# Side-chain chemistry at an antibody interface with an H-NS family protein

This site on an H-NS histone family protein posed a mixed chemical problem. Its helices presented leucine, methionine and aromatic side chains, while the adjoining loops were rich in amides and carried an aspartate. An antibody Fv covering both had to bury nonpolar surface and also compensate polar groups for the water they lost.

Target sequence: MTTAEALEKIYESLANDNVELDAAIKDLKAALAAEGLKEAVVEPTRLAQNNRQGRKLMQSYFKKKGVTVTFAA

Starting Fv: VH: QVQLVQSGAEVKKPGASVKVSCKGSGYKFTYGRIHWVRQAPGQRLEWIGEIKPYNGDTKYNQKFKGRVTLTVDISASTAYMELSSLRSEDTAVYYCARSVKTEFTVVTLFIWGQGTLVTVSS VL: DVVMTQSPLSLPVTPGEPASISCRSSQSLVDSNGLIQLNWYLQKPGQSPQLLIYGASNRFSGVPDRFSGSGSGTDFTLKISRVEAEDVGVYYCMQTLQYPFTFGQGTKVEIK

Co-folded model of the target and the binder:
Amino acid sequence: MTTAEALEKIYESLANDNVELDAAIKDLKAALAAEGLKEAVVEPTRLAQNNRQGRKLMQSYFKKKGVTVTFAA
Amino acid sequence: QVQLVQSGAEVKKPGASVKVSCKGSGYKFTYGRIHWVRQAPGQRLEWIGEIKPYNGDTKYNQKFKGRVTLTVDISASTAYMELSSLRSEDTAVYYCARSVKTEFTVVTLFIWGQGTLVTVSS
Amino acid sequence: DVVMTQSPLSLPVTPGEPASISCRSSQSLVDSNGLIQLNWYLQKPGQSPQLLIYGASNRFSGVPDRFSGSGSGTDFTLKISRVEAEDVGVYYCMQTLQYPFTFGQGTKVEIK
């Protein structure tokens, strides 16, 4: 599974009340490792609510699961 | 574009039931939640309840306890609100609205149906 | 239930002038993640409500920047910096912290 495919699972989970979010983060972590990437770049326009506090909460949650997230410009 | 389209106006007698439909389009219907909100003439908005189409989970305003049932038909991308034992004070416009809730979001009703007038008169 | 109280209930305005609407809750609307579960809606005459502001201060997509929200805890304000004719309608605050979700009484903004 590519990082892009794993990110699509993340966006789907976030649009559906975080259903299976932790499993999707695990898949994203594995995809990042397989591609030699240190962070996932998230498109903030794909988030249900694109605001500073929500993005910070998301980054903190993913970091606790071992994934560093940054946001595309 | 994301839309919620509701069934047409209804006229009912006291004691009857009404079932209002709300068809979603332009998004994956299992995502998020569908809320029902009503507004009696000249009155504030009143939250009735919500349903999560993914699994059918519901929450109800206890004011309507025992009289309201929320359901979904995923294959039709349609939510339903059924209100029974109708009274004249149930005359209102009934809205469906969509939300998404995560740990990272404020719960918002960001898409609304056009409203369905239900009139209860003898 | 969380009681939401708006003031004023009627707000006649002159076009081009500012408007300010207050909303108070019977308890804090800050959730366990620090998000403020307070939203503002506008219901224009004959229309469905539309979201203006979420989380007390975040403008929803497509909402003009003349609309702004502020507040935390129990005391919230919606401001319109310059009222336009299309801004007439009833403004509602709504809490989404606890079931049942509840709305304020509404503030009717109209041109005088």

Every structure and every judgment of binding here came from computation, and none from experiment. HC and LC mark the antibody's heavy and light chains, and numbering runs sequentially along each chain. Each mutant was made from the running best, initially the starting Fv, and compared with it.

## 1. HC p.Lys52Arg

HC Lys52, in CDR-H2, only grazed target Asp17. With arginine in its place, the Fv was predicted to bind better, and this mutant became the running best. The arginine lay against Asp17 and formed a salt bridge with it, probably because its longer reach and flat guanidinium group met the carboxylate more easily.

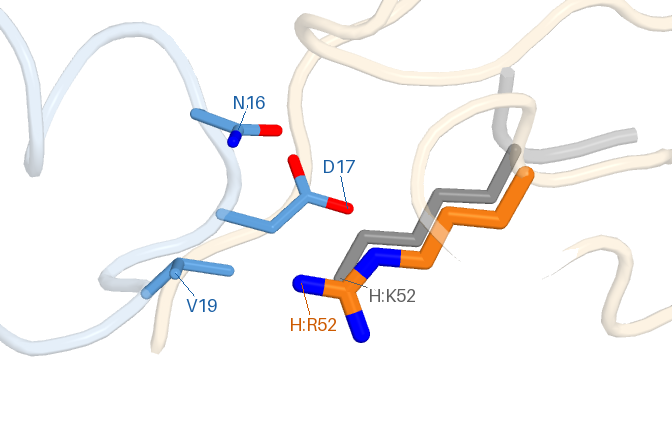
HC p.Lys52Arg is shown with the old side chain in gray, the new one in orange, and target Asn16, Asp17 and Val19 in blue. Throughout, dashed lines are the polar contacts of just the one model drawn; some don't hold up in repeat predictions, and the text doesn't count them.

## 2. HC p.Tyr31Leu

Leucine replaced HC Tyr31, a CDR-H1 residue that rested on target Ala15 and Asn16. Predicted affinity decreased, and the running best stood. Leucine touched the same residues, while HC Lys28 gained a salt bridge to target Glu12 and HC Thr102 reached target Leu14. The broad ring may have covered the patch better in this setting, but the contacts did not explain the loss.

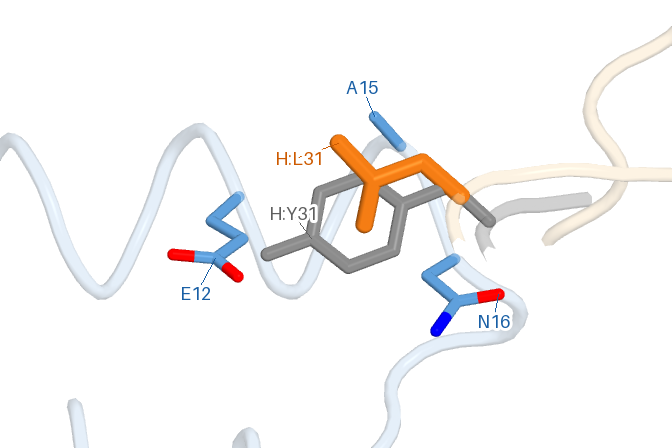
HC p.Tyr31Leu is shown beside target Glu12, Ala15 and Asn16.

## 3. HC p.Gly32Ser

HC Gly32 in CDR-H1 hydrogen-bonded through its backbone to target Asn16. The serine mutant was predicted to bind far more weakly and was set aside. Serine made no lasting target contact, and HC Arg52 no longer lay against target Asp17. Glycine fits spaces and backbone angles that other residues cannot, so even a small side chain may have displaced the loop.

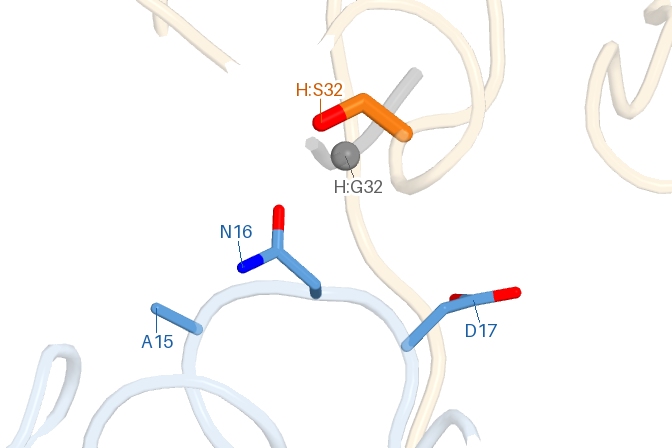
HC p.Gly32Ser appears with target Ala15, Asn16 and Asp17.

## 4. HC p.Lys101Thr

This change put threonine at HC Lys101 in CDR-H3, whose backbone hydrogen-bonded to target Asp17. It was predicted to be damaging, so lysine stayed. The bond survived and HC Glu103 gained one to target Asn18, but HC Gly32 lost its bond to target Asn16. That loss, or the removal of positive charge near Asp17, could have been responsible.

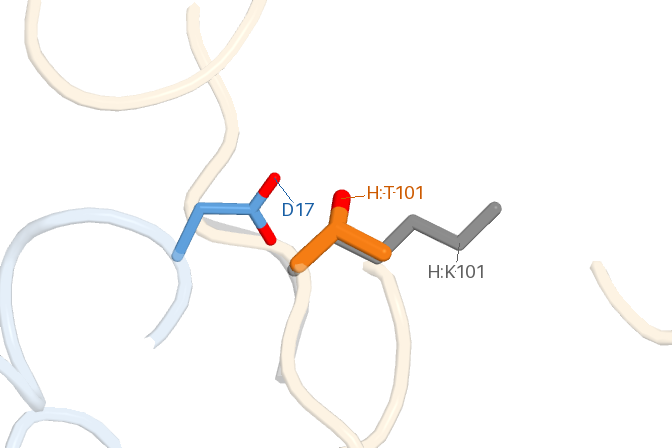
HC p.Lys101Thr is drawn next to target Asp17.

## 5. HC p.Lys28Gly

HC Lys28 in CDR-H1 had paired with target Glu12 in the starting Fv but held no stable contact in the running best. Replacing it with glycine decreased predicted affinity, and the change was dropped. Glycine made no contact either, leaving the cause uncertain. A floppier loop or weaker long-range attraction to Glu12 was plausible.

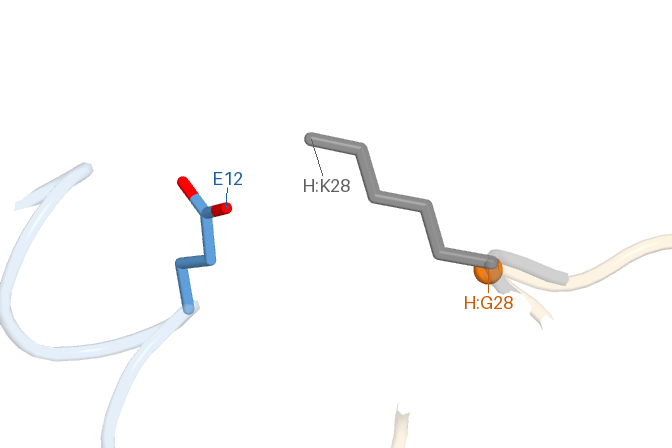
HC p.Lys28Gly is shown with target Glu12.

## 6. HC p.Thr102Asn

In CDR-H3, HC Thr102 sat against target Asp17 and Asn18. The asparagine mutant was predicted to bind more tightly and became the running best.

Asparagine kept those contacts and added a hydrogen bond to the backbone of target Leu14, which its amide was probably better placed to reach than the threonine hydroxyl. The surroundings shifted too. HC Arg52 bonded to the backbone of target Asn16, HC Tyr54 met that same residue, and HC Val100 touched target Ala48. Backbone bonds from HC Gly32 to target Asn16 and from HC Lys101 to target Asp17 were lost.

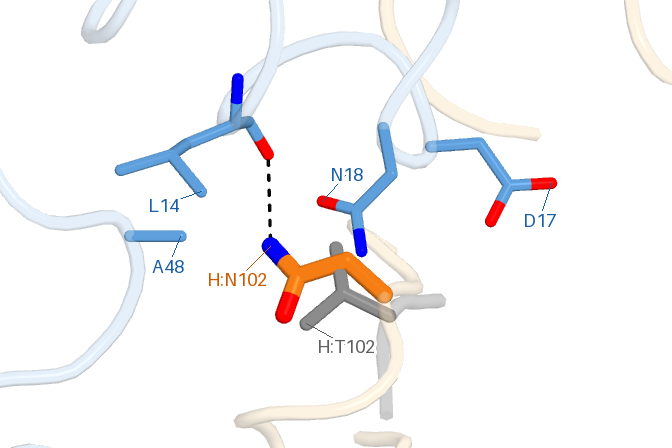
HC p.Thr102Asn appears among target Leu14, Asp17, Asn18 and Ala48.

## 7. HC p.Thr108Ala

HC Thr108 in CDR-H3, which just brushed target Gln49, was shortened to alanine. The change was predicted to be tolerated, with binding about the same, and was not carried forward. Alanine had no persistent target contact, suggesting that the glancing touch had been worth little in this background.

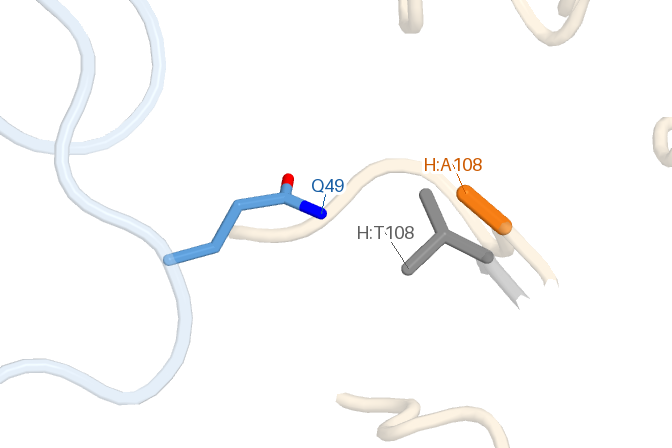
HC p.Thr108Ala is drawn beside target Gln49.

## 8. HC p.Tyr31Leu, HC p.Val100Ile and LC p.Asn58Asp

Three changes came together. Beforehand, HC Tyr31 touched target Ala15 and Asn16, HC Val100 in CDR-H3 touched target Ala48, and LC Asn58 in CDR-L2 touched target Asn51. Predicted affinity increased, and all three entered the running best.

HC Leu31 covered target Glu12 as well as Ala15 and Asn16, HC Ile100 spanned target Ala15 and Ala48, and LC Asp58 added a hydrogen bond to target Asn51. Elsewhere, HC Lys28 formed a salt bridge with target Glu12, the backbones of HC Gly32 and target Ala15 bonded, and HC Arg52 gained a bond to target Asn16. HC Asn102 lost touch with target Asn18.

Isoleucine's extra carbon and aspartate's strength as a hydrogen-bond acceptor may both have helped, but neither was tested alone. The leucine change had been predicted to be damaging in mutant 2, so here it was either offset or better suited to its new surroundings.

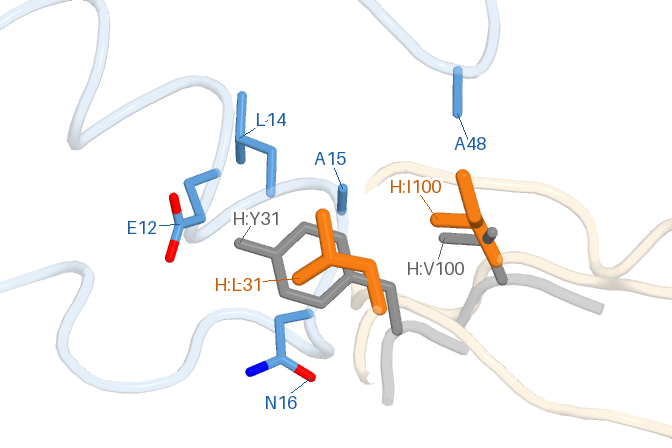
HC p.Tyr31Leu and HC p.Val100Ile are shown with target Glu12, Leu14, Ala15, Asn16 and Ala48.

## 9. HC p.Leu31Thr, HC p.Phe104His and HC p.Thr105Tyr

HC Leu31 lay over target Glu12, Ala15 and Asn16. In CDR-H3, HC Phe104 nestled among target Leu14, Leu21, Leu57, Met58 and Tyr61, and HC Thr105 touched target Gln49. With all three replaced, the Fv was predicted to bind far worse, and none of the changes was kept.

The complex could not be modelled reliably, so no new contacts could be assigned. Putting polar histidine into a hydrophobic pocket was a likely cause, although the smaller threonine or the bulkier tyrosine could also have contributed.

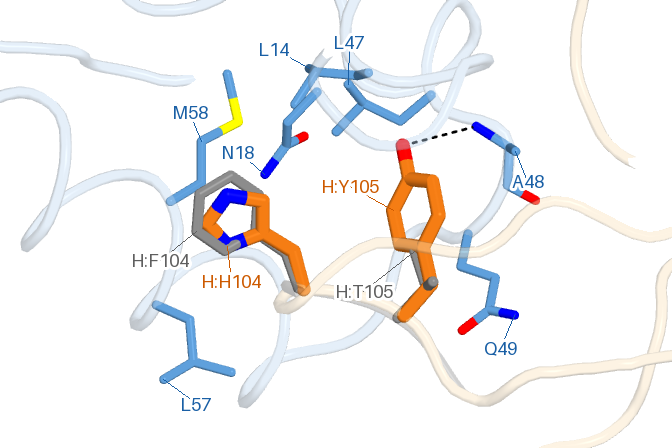
HC p.Phe104His and HC p.Thr105Tyr appear with target Leu14, Asn18, Leu47, Ala48, Gln49, Leu57 and Met58.

## 10. LC p.Leu35Val

LC Leu35 in CDR-L1 leaned on target Gln53 and Leu57. The valine mutant was predicted to bind more weakly, and leucine was retained. Valine only skimmed those residues, apparently too short to fill the gap, and renewed contact between HC Asn102 and target Asn18 did not make up for it.

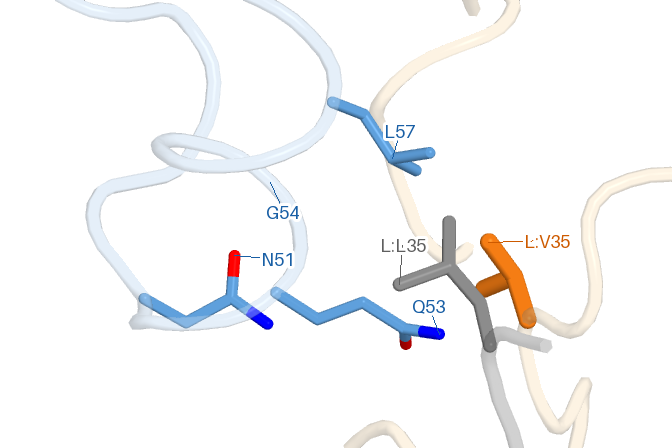
LC p.Leu35Val is drawn with target Asn51, Gln53, Gly54 and Leu57.

## 11. LC p.Asp31Ala

Alanine replaced LC Asp31, a CDR-L1 residue with no consistent target contact. The change was predicted to be advantageous and joined the running best. Alanine did not engage the target either, and HC Asn102 lost its contact with target Asp17, so the contacts offered no explanation. Removing the charge may have acted indirectly on loop shape or electrostatics.

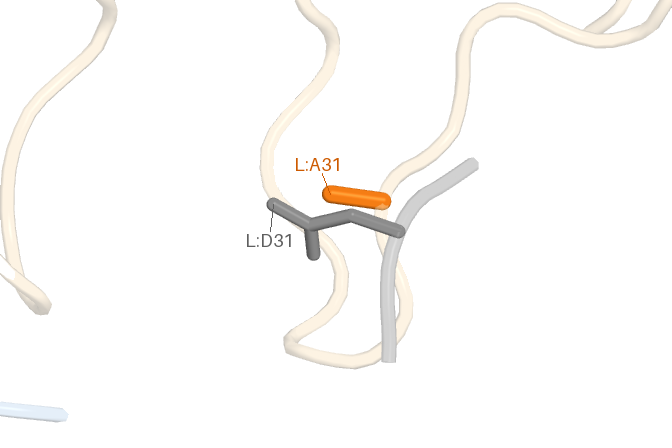
LC p.Asp31Ala is shown with no target residue near enough to be drawn.

## 12. HC p.Thr108Ala

The change from mutant 7 recurred in a background where HC Thr108 both lay against target Gln49 and hydrogen-bonded to it. This time predicted affinity decreased, and threonine stayed. Alanine lost the bond and scarcely reached Gln49, although HC Phe104 gained contact with target Gly54. Together, the two mutants suggested that the hydroxyl mattered once it had a partner.

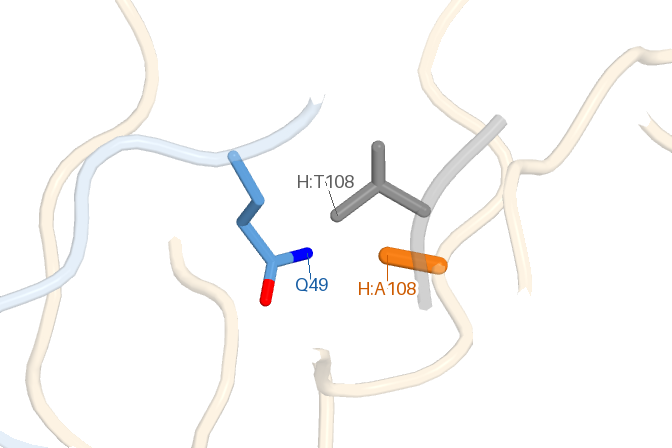
HC p.Thr108Ala appears next to target Gln49.

## 13. HC p.Asn102Tyr

HC Asn102 touched target Leu14 and hydrogen-bonded to its backbone. Tyrosine here was predicted to be severely damaging and was not adopted.

The ring touched target Leu14, Asp17, Asn18 and Ala48, but the bond to Leu14 disappeared. Target Asn16 lost a hydrogen bond from HC Arg52 and its contact with HC Tyr54. The HC Lys101 backbone still bonded to target Asp17, though no longer to its backbone. The bulky ring probably gained its wider contact by disturbing a closely fitted polar network.

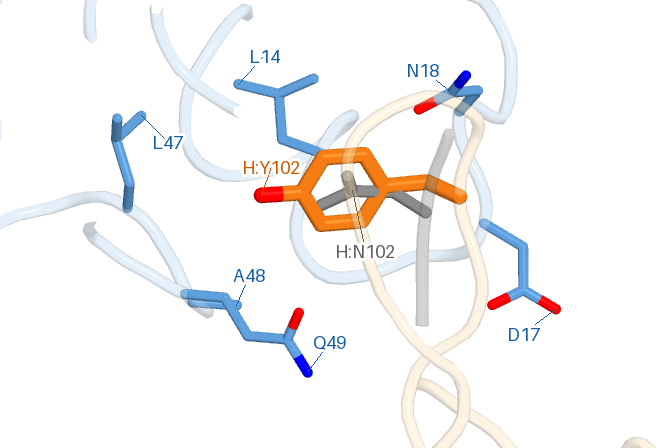
HC p.Asn102Tyr is shown among target Leu14, Asp17, Asn18, Leu47, Ala48 and Gln49.

## 14. HC p.Val106Pro

HC Val106 in CDR-H3 made only glancing contact with target Gln49 and Asn51. The proline mutant was predicted to bind worse, leaving the running best unchanged. Proline touched the same residues just as lightly. HC Thr105 gained a hydrogen bond to Gln49, while LC Asp58 lost its bond to Asn51, perhaps because proline's constrained backbone shifted the local fit.

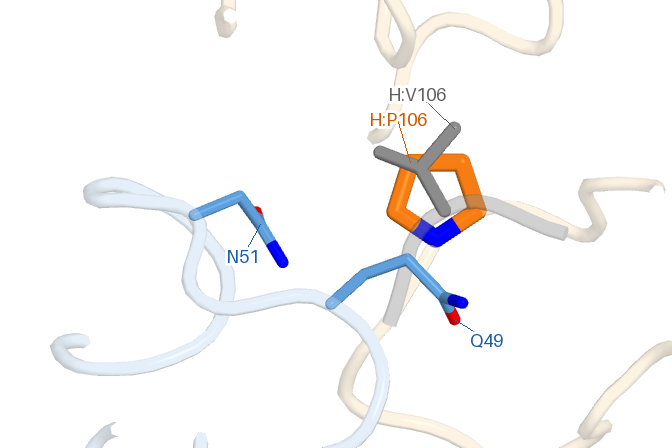
HC p.Val106Pro is drawn beside target Gln49 and Asn51.

## 15. HC p.Val106Ile

The same valine, at the fringe of target Gln49 and Asn51, was next enlarged to isoleucine. Predicted affinity decreased, so valine remained. The isoleucine backbone hydrogen-bonded to Gln49, which did not account for the decline. With proline also disfavored, this position may have been sensitive to side-chain shape despite its light contact.

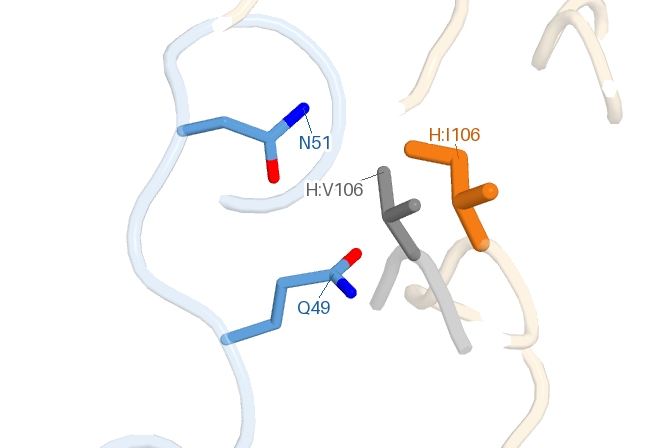
HC p.Val106Ile appears with target Gln49 and Asn51.

## 16. LC p.Asn33Phe

LC Asn33 in CDR-L1 rested on target Leu57 and bonded through its backbone to target Gln53. With phenylalanine there, the Fv was predicted to bind much more weakly, and the change was discarded. Both interactions persisted, so the contacts left the loss unexplained. Asparagine often stabilizes turns, a role that a large nonpolar ring might have failed to fill.

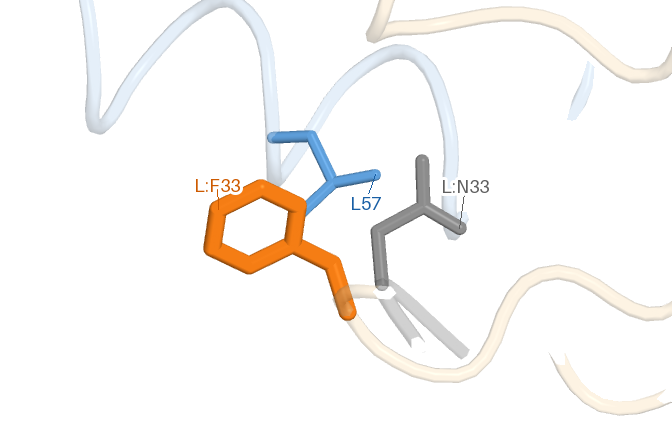
LC p.Asn33Phe is shown next to target Leu57.

## 17. HC p.Phe110Ser

Serine replaced HC Phe110, which lay against target Gln49 near the end of CDR-H3. Predicted affinity was essentially unchanged, and the running best kept phenylalanine. Serine made no sustained target contact, implying that the ring had gained little from touching this polar residue.

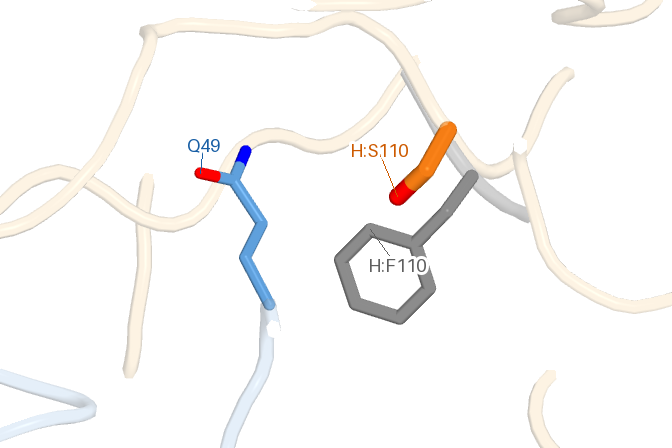
HC p.Phe110Ser is drawn with target Gln49.

## 18. HC p.Arg52Tyr

HC Arg52 hydrogen-bonded to the backbone and side chain of target Asn16 and lay against target Asp17 in a salt bridge. The tyrosine mutant was predicted to bind worse, so arginine stayed. Tyrosine preserved all of these interactions except the salt bridge, and HC Asn102 regained contact with Asp17. Since lysine had also lacked that bridge, the likely requirement was a positive charge positioned to meet the carboxylate.

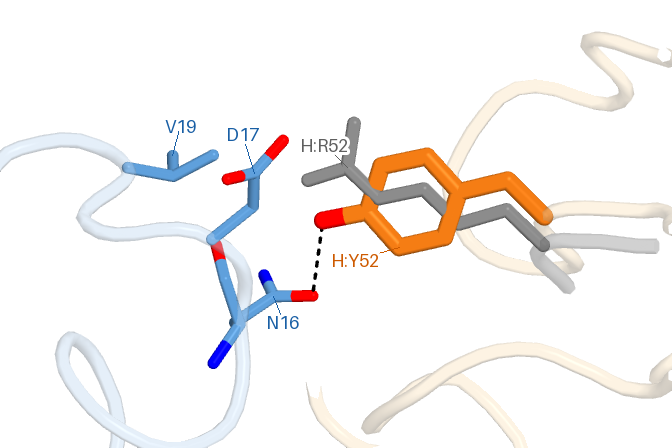
HC p.Arg52Tyr appears beside target Asn16, Asp17 and Val19.

## The final design and what the target wanted

Mutant 11 was the overall best and was predicted to bind far better than the starting Fv, with a confidently modelled interface. It carried HC p.Tyr31Leu, HC p.Lys52Arg, HC p.Val100Ile, HC p.Thr102Asn, LC p.Asp31Ala and LC p.Asn58Asp.

Final Fv: VH: QVQLVQSGAEVKKPGASVKVSCKGSGYKFTLGRIHWVRQAPGQRLEWIGEIRPYNGDTKYNQKFKGRVTLTVDISASTAYMELSSLRSEDTAVYYCARSIKNEFTVVTLFIWGQGTLVTVSS VL: DVVMTQSPLSLPVTPGEPASISCRSSQSLVASNGLIQLNWYLQKPGQSPQLLIYGASDRFSGVPDRFSGSGSGTDFTLKISRVEAEDVGVYYCMQTLQYPFTFGQGTKVEIK

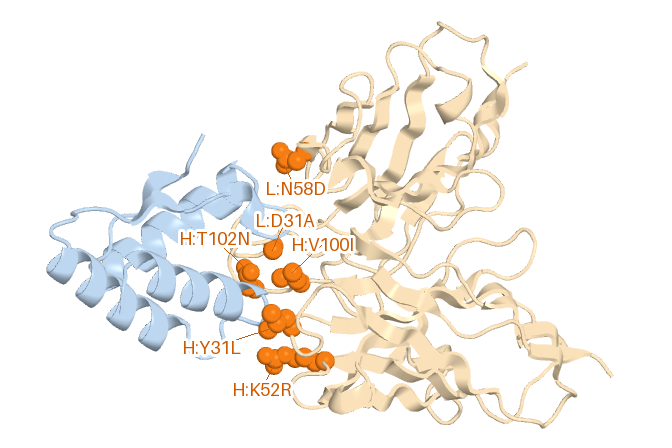
The whole final complex is shown with the target in pale blue, the Fv in pale orange, and side chains that differ from the start as orange spheres.

Along target Leu14 to Asp17, the predictions favored a precise polar fit. That meant arginine at HC 52, joining HC Arg33 in pairing with target Asp17, and a compact amide at HC 102 bonding to the backbone of target Leu14. Glycine at HC 32 and lysine at HC 101 supplied backbone bonds, and lysine was preferred at HC 28 near target Glu12.

On the nonpolar surface, the models placed HC Phe104 in the pocket of target Leu14, Leu21, Leu57, Met58 and Tyr61, although it was never changed alone. They also favored leucine's reach at LC 35 against target Gln53 and Leu57. At target Gln49, the hydrogen bond from HC Thr108 appeared to matter more than the ring of HC Phe110. HC Leu31, HC Ile100 and LC Asp58 were supported only as a set, while alanine was preferred to aspartate at LC 31 without touching the target.

The predictions argued most strongly against serine at HC 32, aromatic bulk at HC 102 or LC 33, and the combined change that put histidine at HC 104. They also favored leaving HC Val106 alone, and generally preferred side chains that suited the loop and met a specific partner over those that simply touched more of the target.